# Side-chain replacements in a minibinder against Liberibacter RsfS

The target, ribosomal silencing factor RsfS from Liberibacter: MSADIEKKNQKNNNSDSCLQLVIEVLQETKADDISHIKATPNRPLVCDNMIIVSGRSTKHVSSIADKLISYLKQKKIDVHGVEGLLASNWVLVDLGDIMVHIFHPESRKLYDLESMWT

The starting minibinder, 68 residues long: SIVRELRRFVREVDEGDDDILEKLLALAEIFFEYRGAGGELTREVTRFFREAFVAVVRLLDRLARAAQ

Co-folded model of the target and the binder:
Amino acid sequence: MSADIEKKNQKNNNSDSCLQLVIEVLQETKADDISHIKATPNRPLVCDNMIIVSGRSTKHVSSIADKLISYLKQKKIDVHGVEGLLASNWVLVDLGDIMVHIFHPESRKLYDLESMWT
Amino acid sequence: SIVRELRRFVREVDEGDDDILEKLLALAEIFFEYRGAGGELTREVTRFFREAFVAVVRLLDRLARAAQ
Repeated sequence: MSADIEKKNQKNNNSDSCLQLVIEVLQETKADDISHIKATPNRPLVCDNMIIVSGRSTKHVSSIADKLISYLKQKKIDVHGVEGLLASNWVLVDLGDIMVHIFHPESRKLYDLESMWT
Repeated sequence: SIVRELRRFVREVDEGDDDILEKLLALAEIFFEYRGAGGELTREVTRFFREAFVAVVRLLDRLARAAQ
């Protein structure tokens, strides 16, 4: 089996597996109001999957982010970038095809990404 | 080009201390004007949009630090 075919197949399976892992970690960390928005022809997004959740406090937001990043690294999933951990009002975890937005509830309501990008 | 526009957006966000909501609305406007003109969301273009999102989050962190 050629390396190119295996990489393509592994990437496709890893995207579906990665999405499920992300959702499971967010549930295990008690993230609130998990919203999953998948890009479609009628609803284009800047990535294939946008996930938006709330933490109950900035400390909970950072804990969700840290645990998510740790689990992804343990599973050898590449994390393209993380931004926002210092204040933790809004943490963005960029996985390429998946973007995870972890918000304090006041910031989530104020910025309202779901309405802006749908 | 859209890449040039997004690079300018990132630079202006990184160099300013503008309101976060104003920058998010500006980014959404760039996105929907590009799509409305028939722009294609290639991997390259989506990467620059993601980098623009990152810049806005970085601005929020910077402003939160300045308020402490």

The binder meets RsfS through its second and third helices. Helix 2 lies against a largely hydrophobic surface formed by the target's helical residues Y111, L113, M116 and W117 and its P44–V46 loop. Helix 3 crosses target strands bearing W90, L92 and the acidic E83 and D94, and reaches the G84–A87 loop.

All structures and binding outcomes here come from prediction, not from measurement. Each variant is built on the running best, initially the starting design, and its replacements are carried forward only if it ranks higher.

## L27W/V57Y

The L27W/V57Y variant is predicted to bind far less strongly. Binder W27 keeps the leucine's contact with target W117 and adds V46 and M116, while Y57 stays on target E83 and W90 but loses L92. Tyrosine may be too bulky for the valine's place on the strands, although either replacement could be responsible.

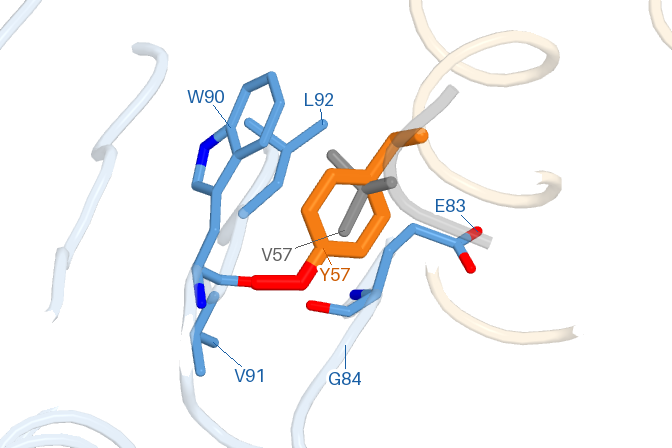
V57Y beside target E83, W90 and L92, with the old side chain gray, the new one orange and target residues blue. Each close-up shows one of several predicted models, with close polar atoms joined by dashes; the text counts only contacts that most of the models share.

## F31A

The computed outcome for F31A, relative to the running best, is a loss. Binder F31 spans target P44, L45, V46 and W117, whereas alanine reaches only W117. Removing the ring probably leaves the hydrophobic loop poorly covered.

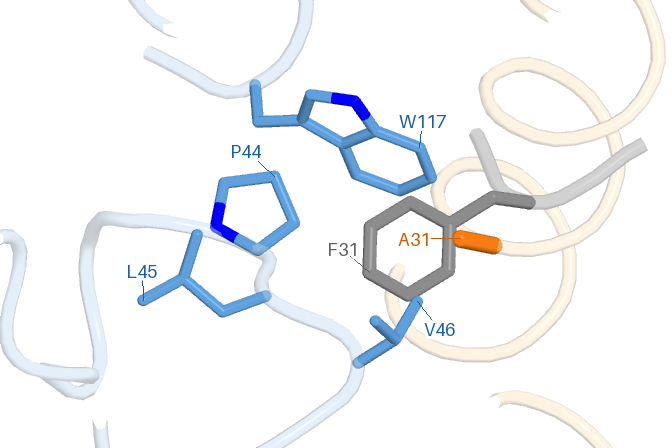
F31A with target P44, L45, V46 and W117.

## F53M

It would seem that F53M leaves predicted affinity higher, and this variant becomes the running best. In helix 3, F53 touches target V46, M99, H101, L113 and W117; methionine settles against W90 and W117. Binder R50 also gains target V46, and V54 gains L92. A flexible chain may fit between the tryptophans better than a rigid ring, even while touching less of the target.

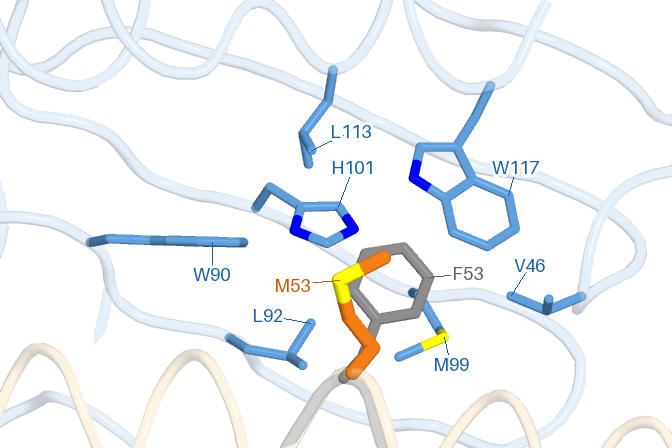
F53M among target V46, W90, M99, H101, L113 and W117.

## V54R

The V54R variant shows improved binding in the model and is carried forward with F53M. Valine rests on target E83 and L92. Arginine keeps both, reaches G81, hydrogen-bonds to the H80 backbone and forms a salt bridge with D94. The gain plausibly comes from giving this acidic part of the target a polar partner.

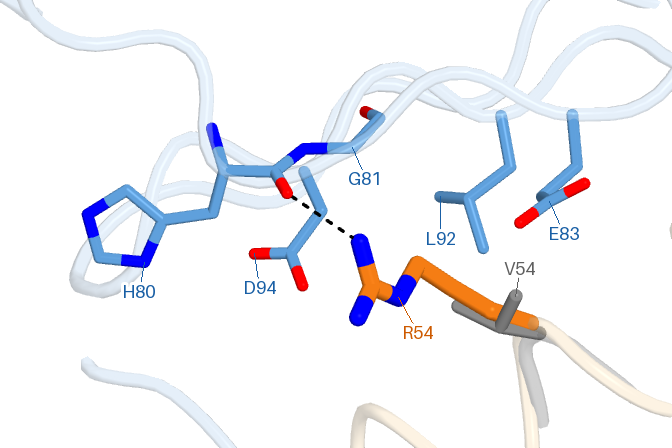
V54R with target H80, G81, E83, L92 and D94.

## L25F/D61I

L25F/D61I seems to diminish predicted affinity sharply. Binder F25 sits more fully against target M116 than leucine does. Binder D61, however, hydrogen-bonds to the target backbone from G84 through A87, and isoleucine retains only nonpolar contact with G84 and L86. Losing these bonds is the likelier cause, though the replacements are not tested separately.

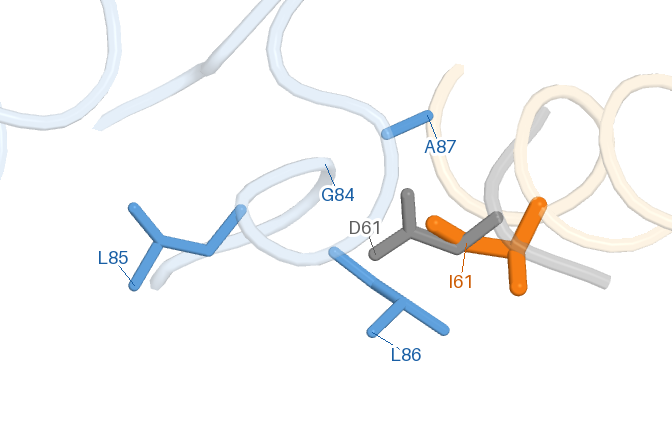
D61I beside target G84, L85, L86 and A87.

## M53Y/V57S

Carrying M53Y/V57S, the binder forms a modelled interaction far weaker than that of the running best. Y53 hydrogen-bonds to target W117 and touches V46, but gives up the methionine's contact with W90. S57 bonds to the W90 backbone and loses E83. The new hydrogen bonds may not repay the cost of burying hydroxyl groups among hydrophobic residues.

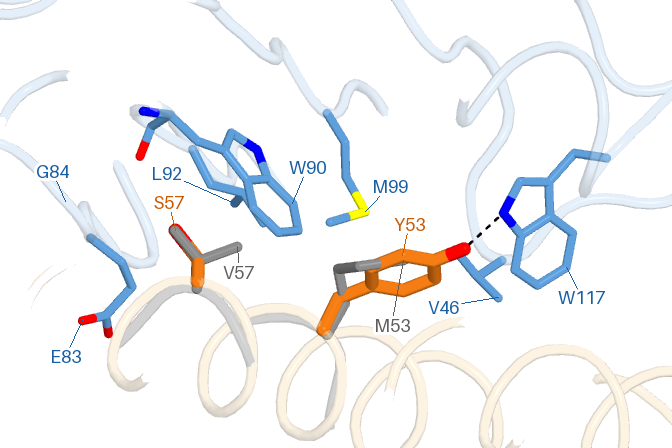
M53Y/V57S with target V46, E83, W90, L92, M99 and W117.

## L24F/R50S

The L24F/R50S variant is expected to bind less strongly. Binder F24 has the same target neighbours as leucine: W90, Y111, L113 and M116. S50 loses the arginine's salt bridge to target D94 and its bond to the G96 backbone, bonding instead to the V46 backbone. Crowding at position 24, the lost charge pair, or both could account for the decline.

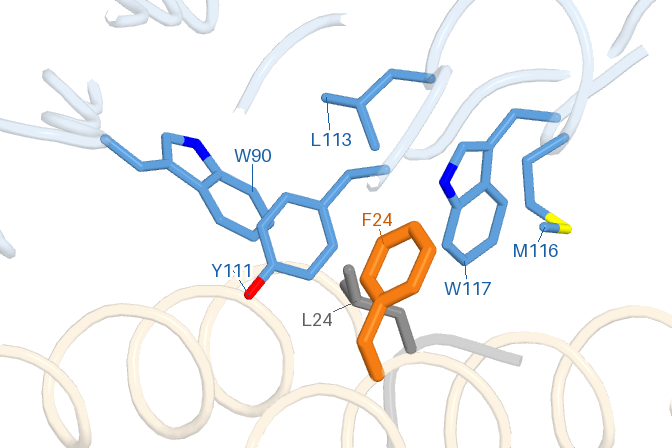
L24F among target W90, Y111, L113, M116 and W117.

## I20Y/F31V

Against the running best, the predicted outcome for I20Y/F31V is a large loss. Binder position 20 contacts target Y111 with either side chain. V31 withdraws from target P44 and L45 and only grazes V46 and W117. As with F31A, the side chain may be too short, but Y20 could contribute as well.

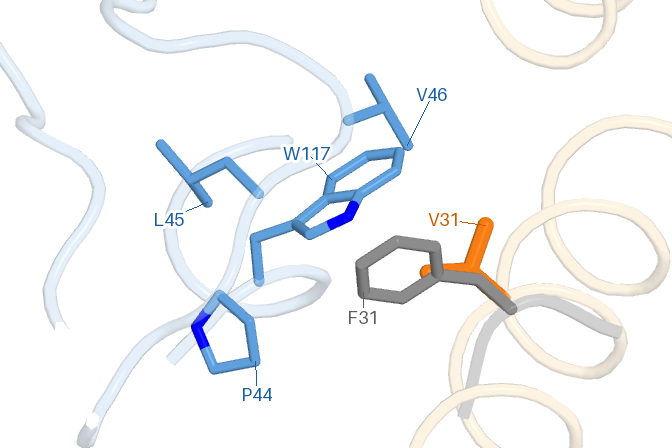
F31V with target P44, L45, V46 and W117.

## V57F/R65V

V57F/R65V appears to leave computed affinity much lower. Binder V65 still touches target L86, and F57 adds H101 to the valine's contacts. Meanwhile, binder M53 loses target W90 and binder L24 loses L113. This suggests that a ring at 57 disturbs the surrounding packing, though R65V may share the blame.

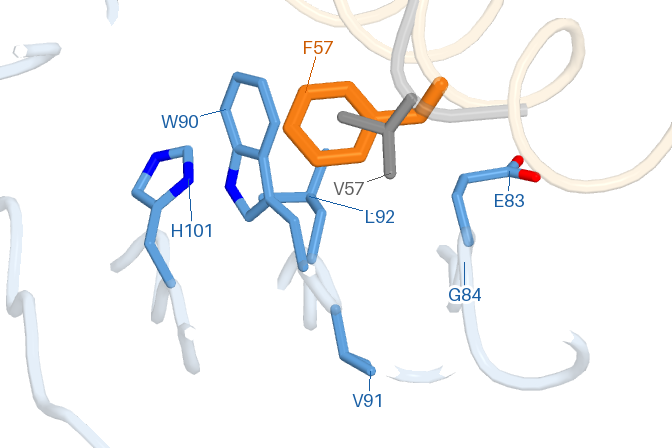
V57F beside target E83, W90, L92 and H101.

## R35V/R50A

The R35V/R50A variant shows essentially unchanged binding in the model and is not kept. Binder V35 scarcely reaches target P44, which R35 contacts, and A50 retains only M99. Binder R47 takes over the salt bridge to target D94 and the bond to the G96 backbone, which may explain why losing R50 is tolerated here.

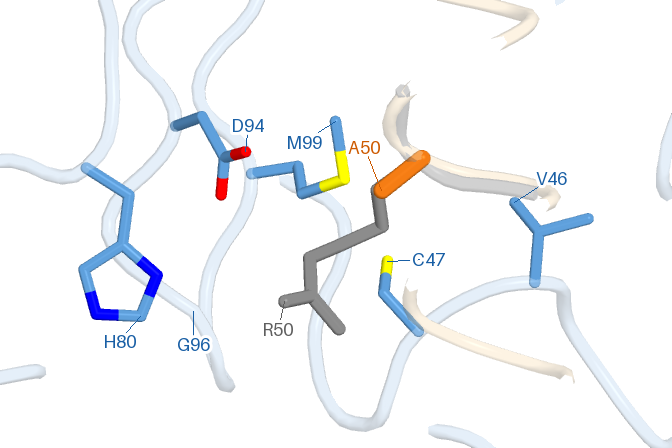
R50A with target V46, D94, G96 and M99.

## F31I

F31I seems to leave predicted affinity intact, so F31 stays. Isoleucine loses target V46 and W117 but holds P44 and L45, which neither alanine nor valine does. Reaching this part of the loop apparently matters more than having an aromatic ring.

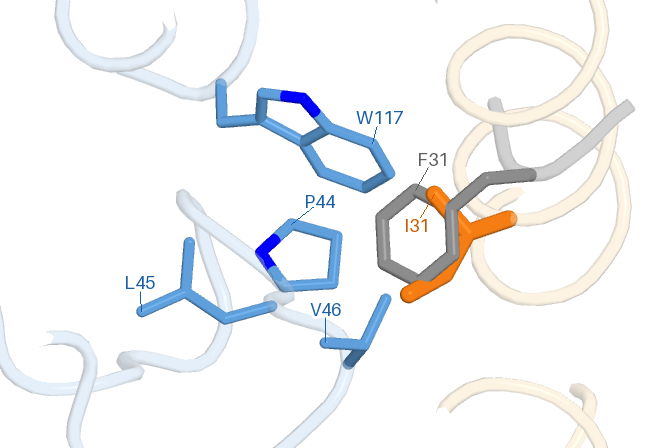
F31I beside target P44, L45, V46 and W117.

## L25R

Carrying L25R, the binder forms a computed interaction that roughly matches that of the running best. Leucine and arginine both merely brush target M116, so the position is probably peripheral enough to accept a charge.

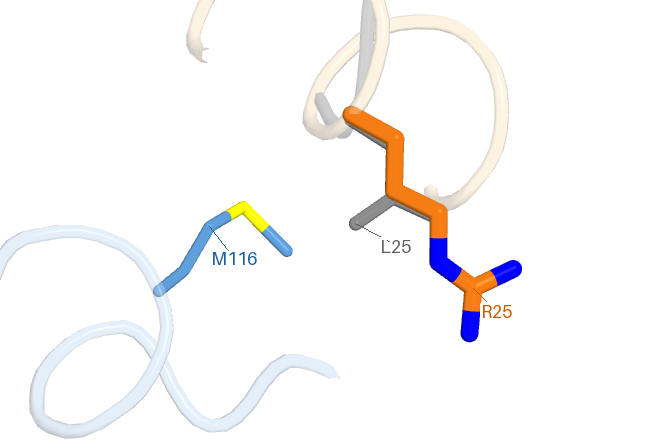
L25R near target M116.

## R58K

The R58K variant is predicted to bind about as strongly. Lysine remains against target E83 but lacks the arginine's salt bridge to it. That pairing seems to contribute little, as is common for salt bridges exposed to water.

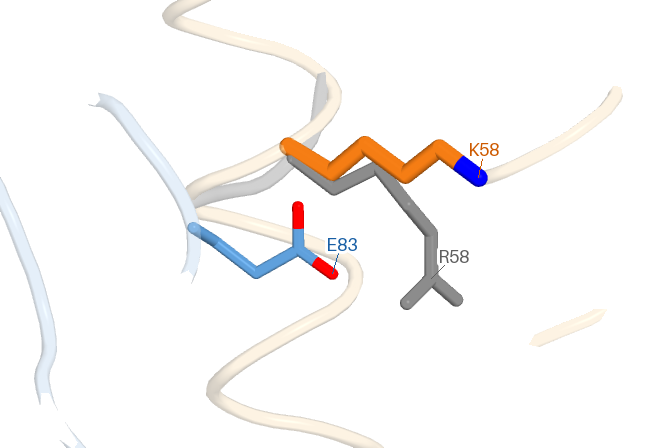
R58K near target E83.

## R54N

The modelled outcome for R54N, compared with the running best, is a wash, and R54 stays. Asparagine loses target H80 and G81, keeps E83 and L92, and exchanges the D94 salt bridge for a hydrogen bond. Both residues offer D94 a polar partner, which valine cannot, so a positive charge appears unnecessary.

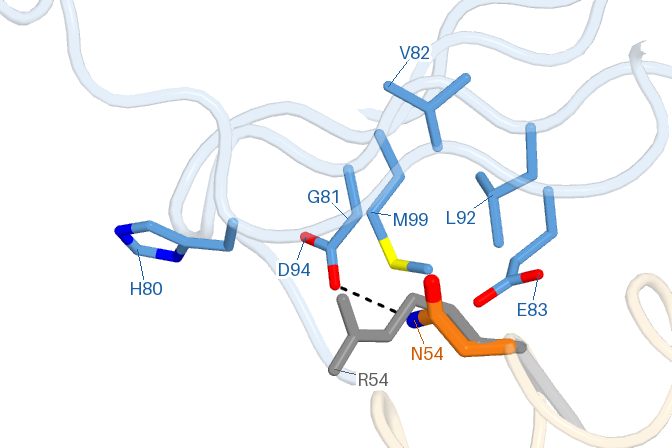
R54N with target H80, G81, E83, L92 and D94.

## I20P/T46K

It would seem that I20P/T46K leaves predicted affinity higher, and both replacements join the running best. P20 and K46 keep their predecessors' target partners, Y111 and V46 respectively. Elsewhere, binder L21 gains target L110, L24 gains W117, and R50 bonds to the V46 backbone. Proline may adjust the seating of helix 2, and lysine may suit the nearby acidic target residue D48, but neither can be credited alone.

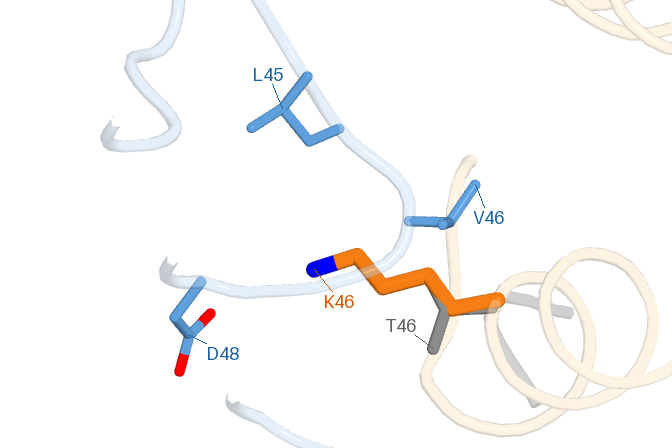
T46K beside target L45, V46 and D48.

## V57M

The V57M variant shows reduced binding in the model. Methionine keeps target E83, W90 and L92 and adds V91, yet binder P20, L21 and L24 lose target Y111, L110 and W117 respectively. Extra bulk at 57 may shift helix 2 away from the target, a reading consistent with the losses in the variants containing Y57 or F57.

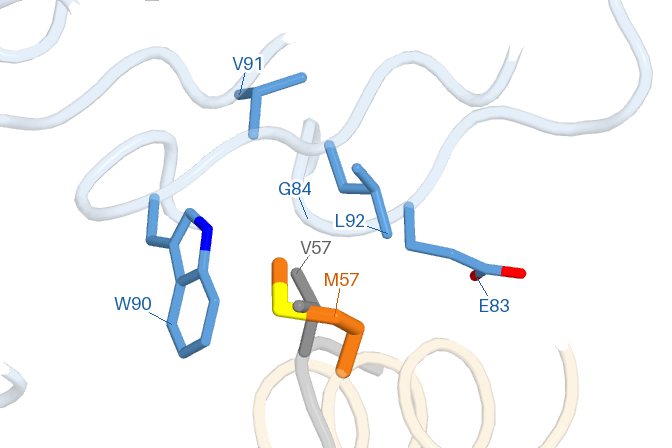
V57M with target E83, W90, V91 and L92.

## The I20P/T46K/F53M/V54R design

The best design overall, predicted to bind far more strongly than the start, is: SIVRELRRFVREVDEGDDDPLEKLLALAEIFFEYRGAGGELTREVKRFFREAMRAVVRLLDRLARAAQ

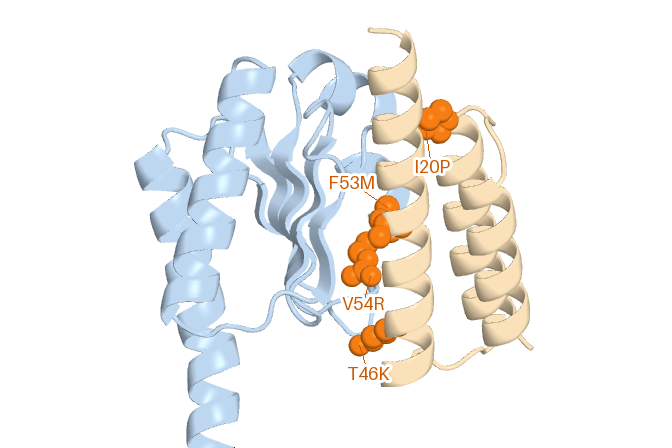
The whole complex, with the target pale blue, the binder pale orange and the I20P/T46K/F53M/V54R side chains as orange spheres.

## What RsfS wants from a binder

The predictions favor a closely fitted hydrophobic centre over target W90 and W117. Binder position 53 does better with methionine than phenylalanine, and position 57 with compact valine than methionine. Position 31 calls for a hydrophobic side chain that reaches target P44 and L45, such as phenylalanine or isoleucine. Leucine at 24 is the safer choice, though its only alternative comes in a paired variant.

Around this centre, the predictions favor polar partners: arginine or asparagine at 54 for target D94, an arginine at 50 or nearby for D94 and G96, and probably aspartate at 61 for the backbone of the G84–A87 loop. Binder P20 and K46 are favored as a pair, while positions 25 and 58 tolerate arginine and lysine respectively.

The clearest things to avoid are a very short side chain at 31 and added bulk at 57. Paired replacements also caution against hydroxyl groups at 53 and 57 and a hydrophobic residue at 61.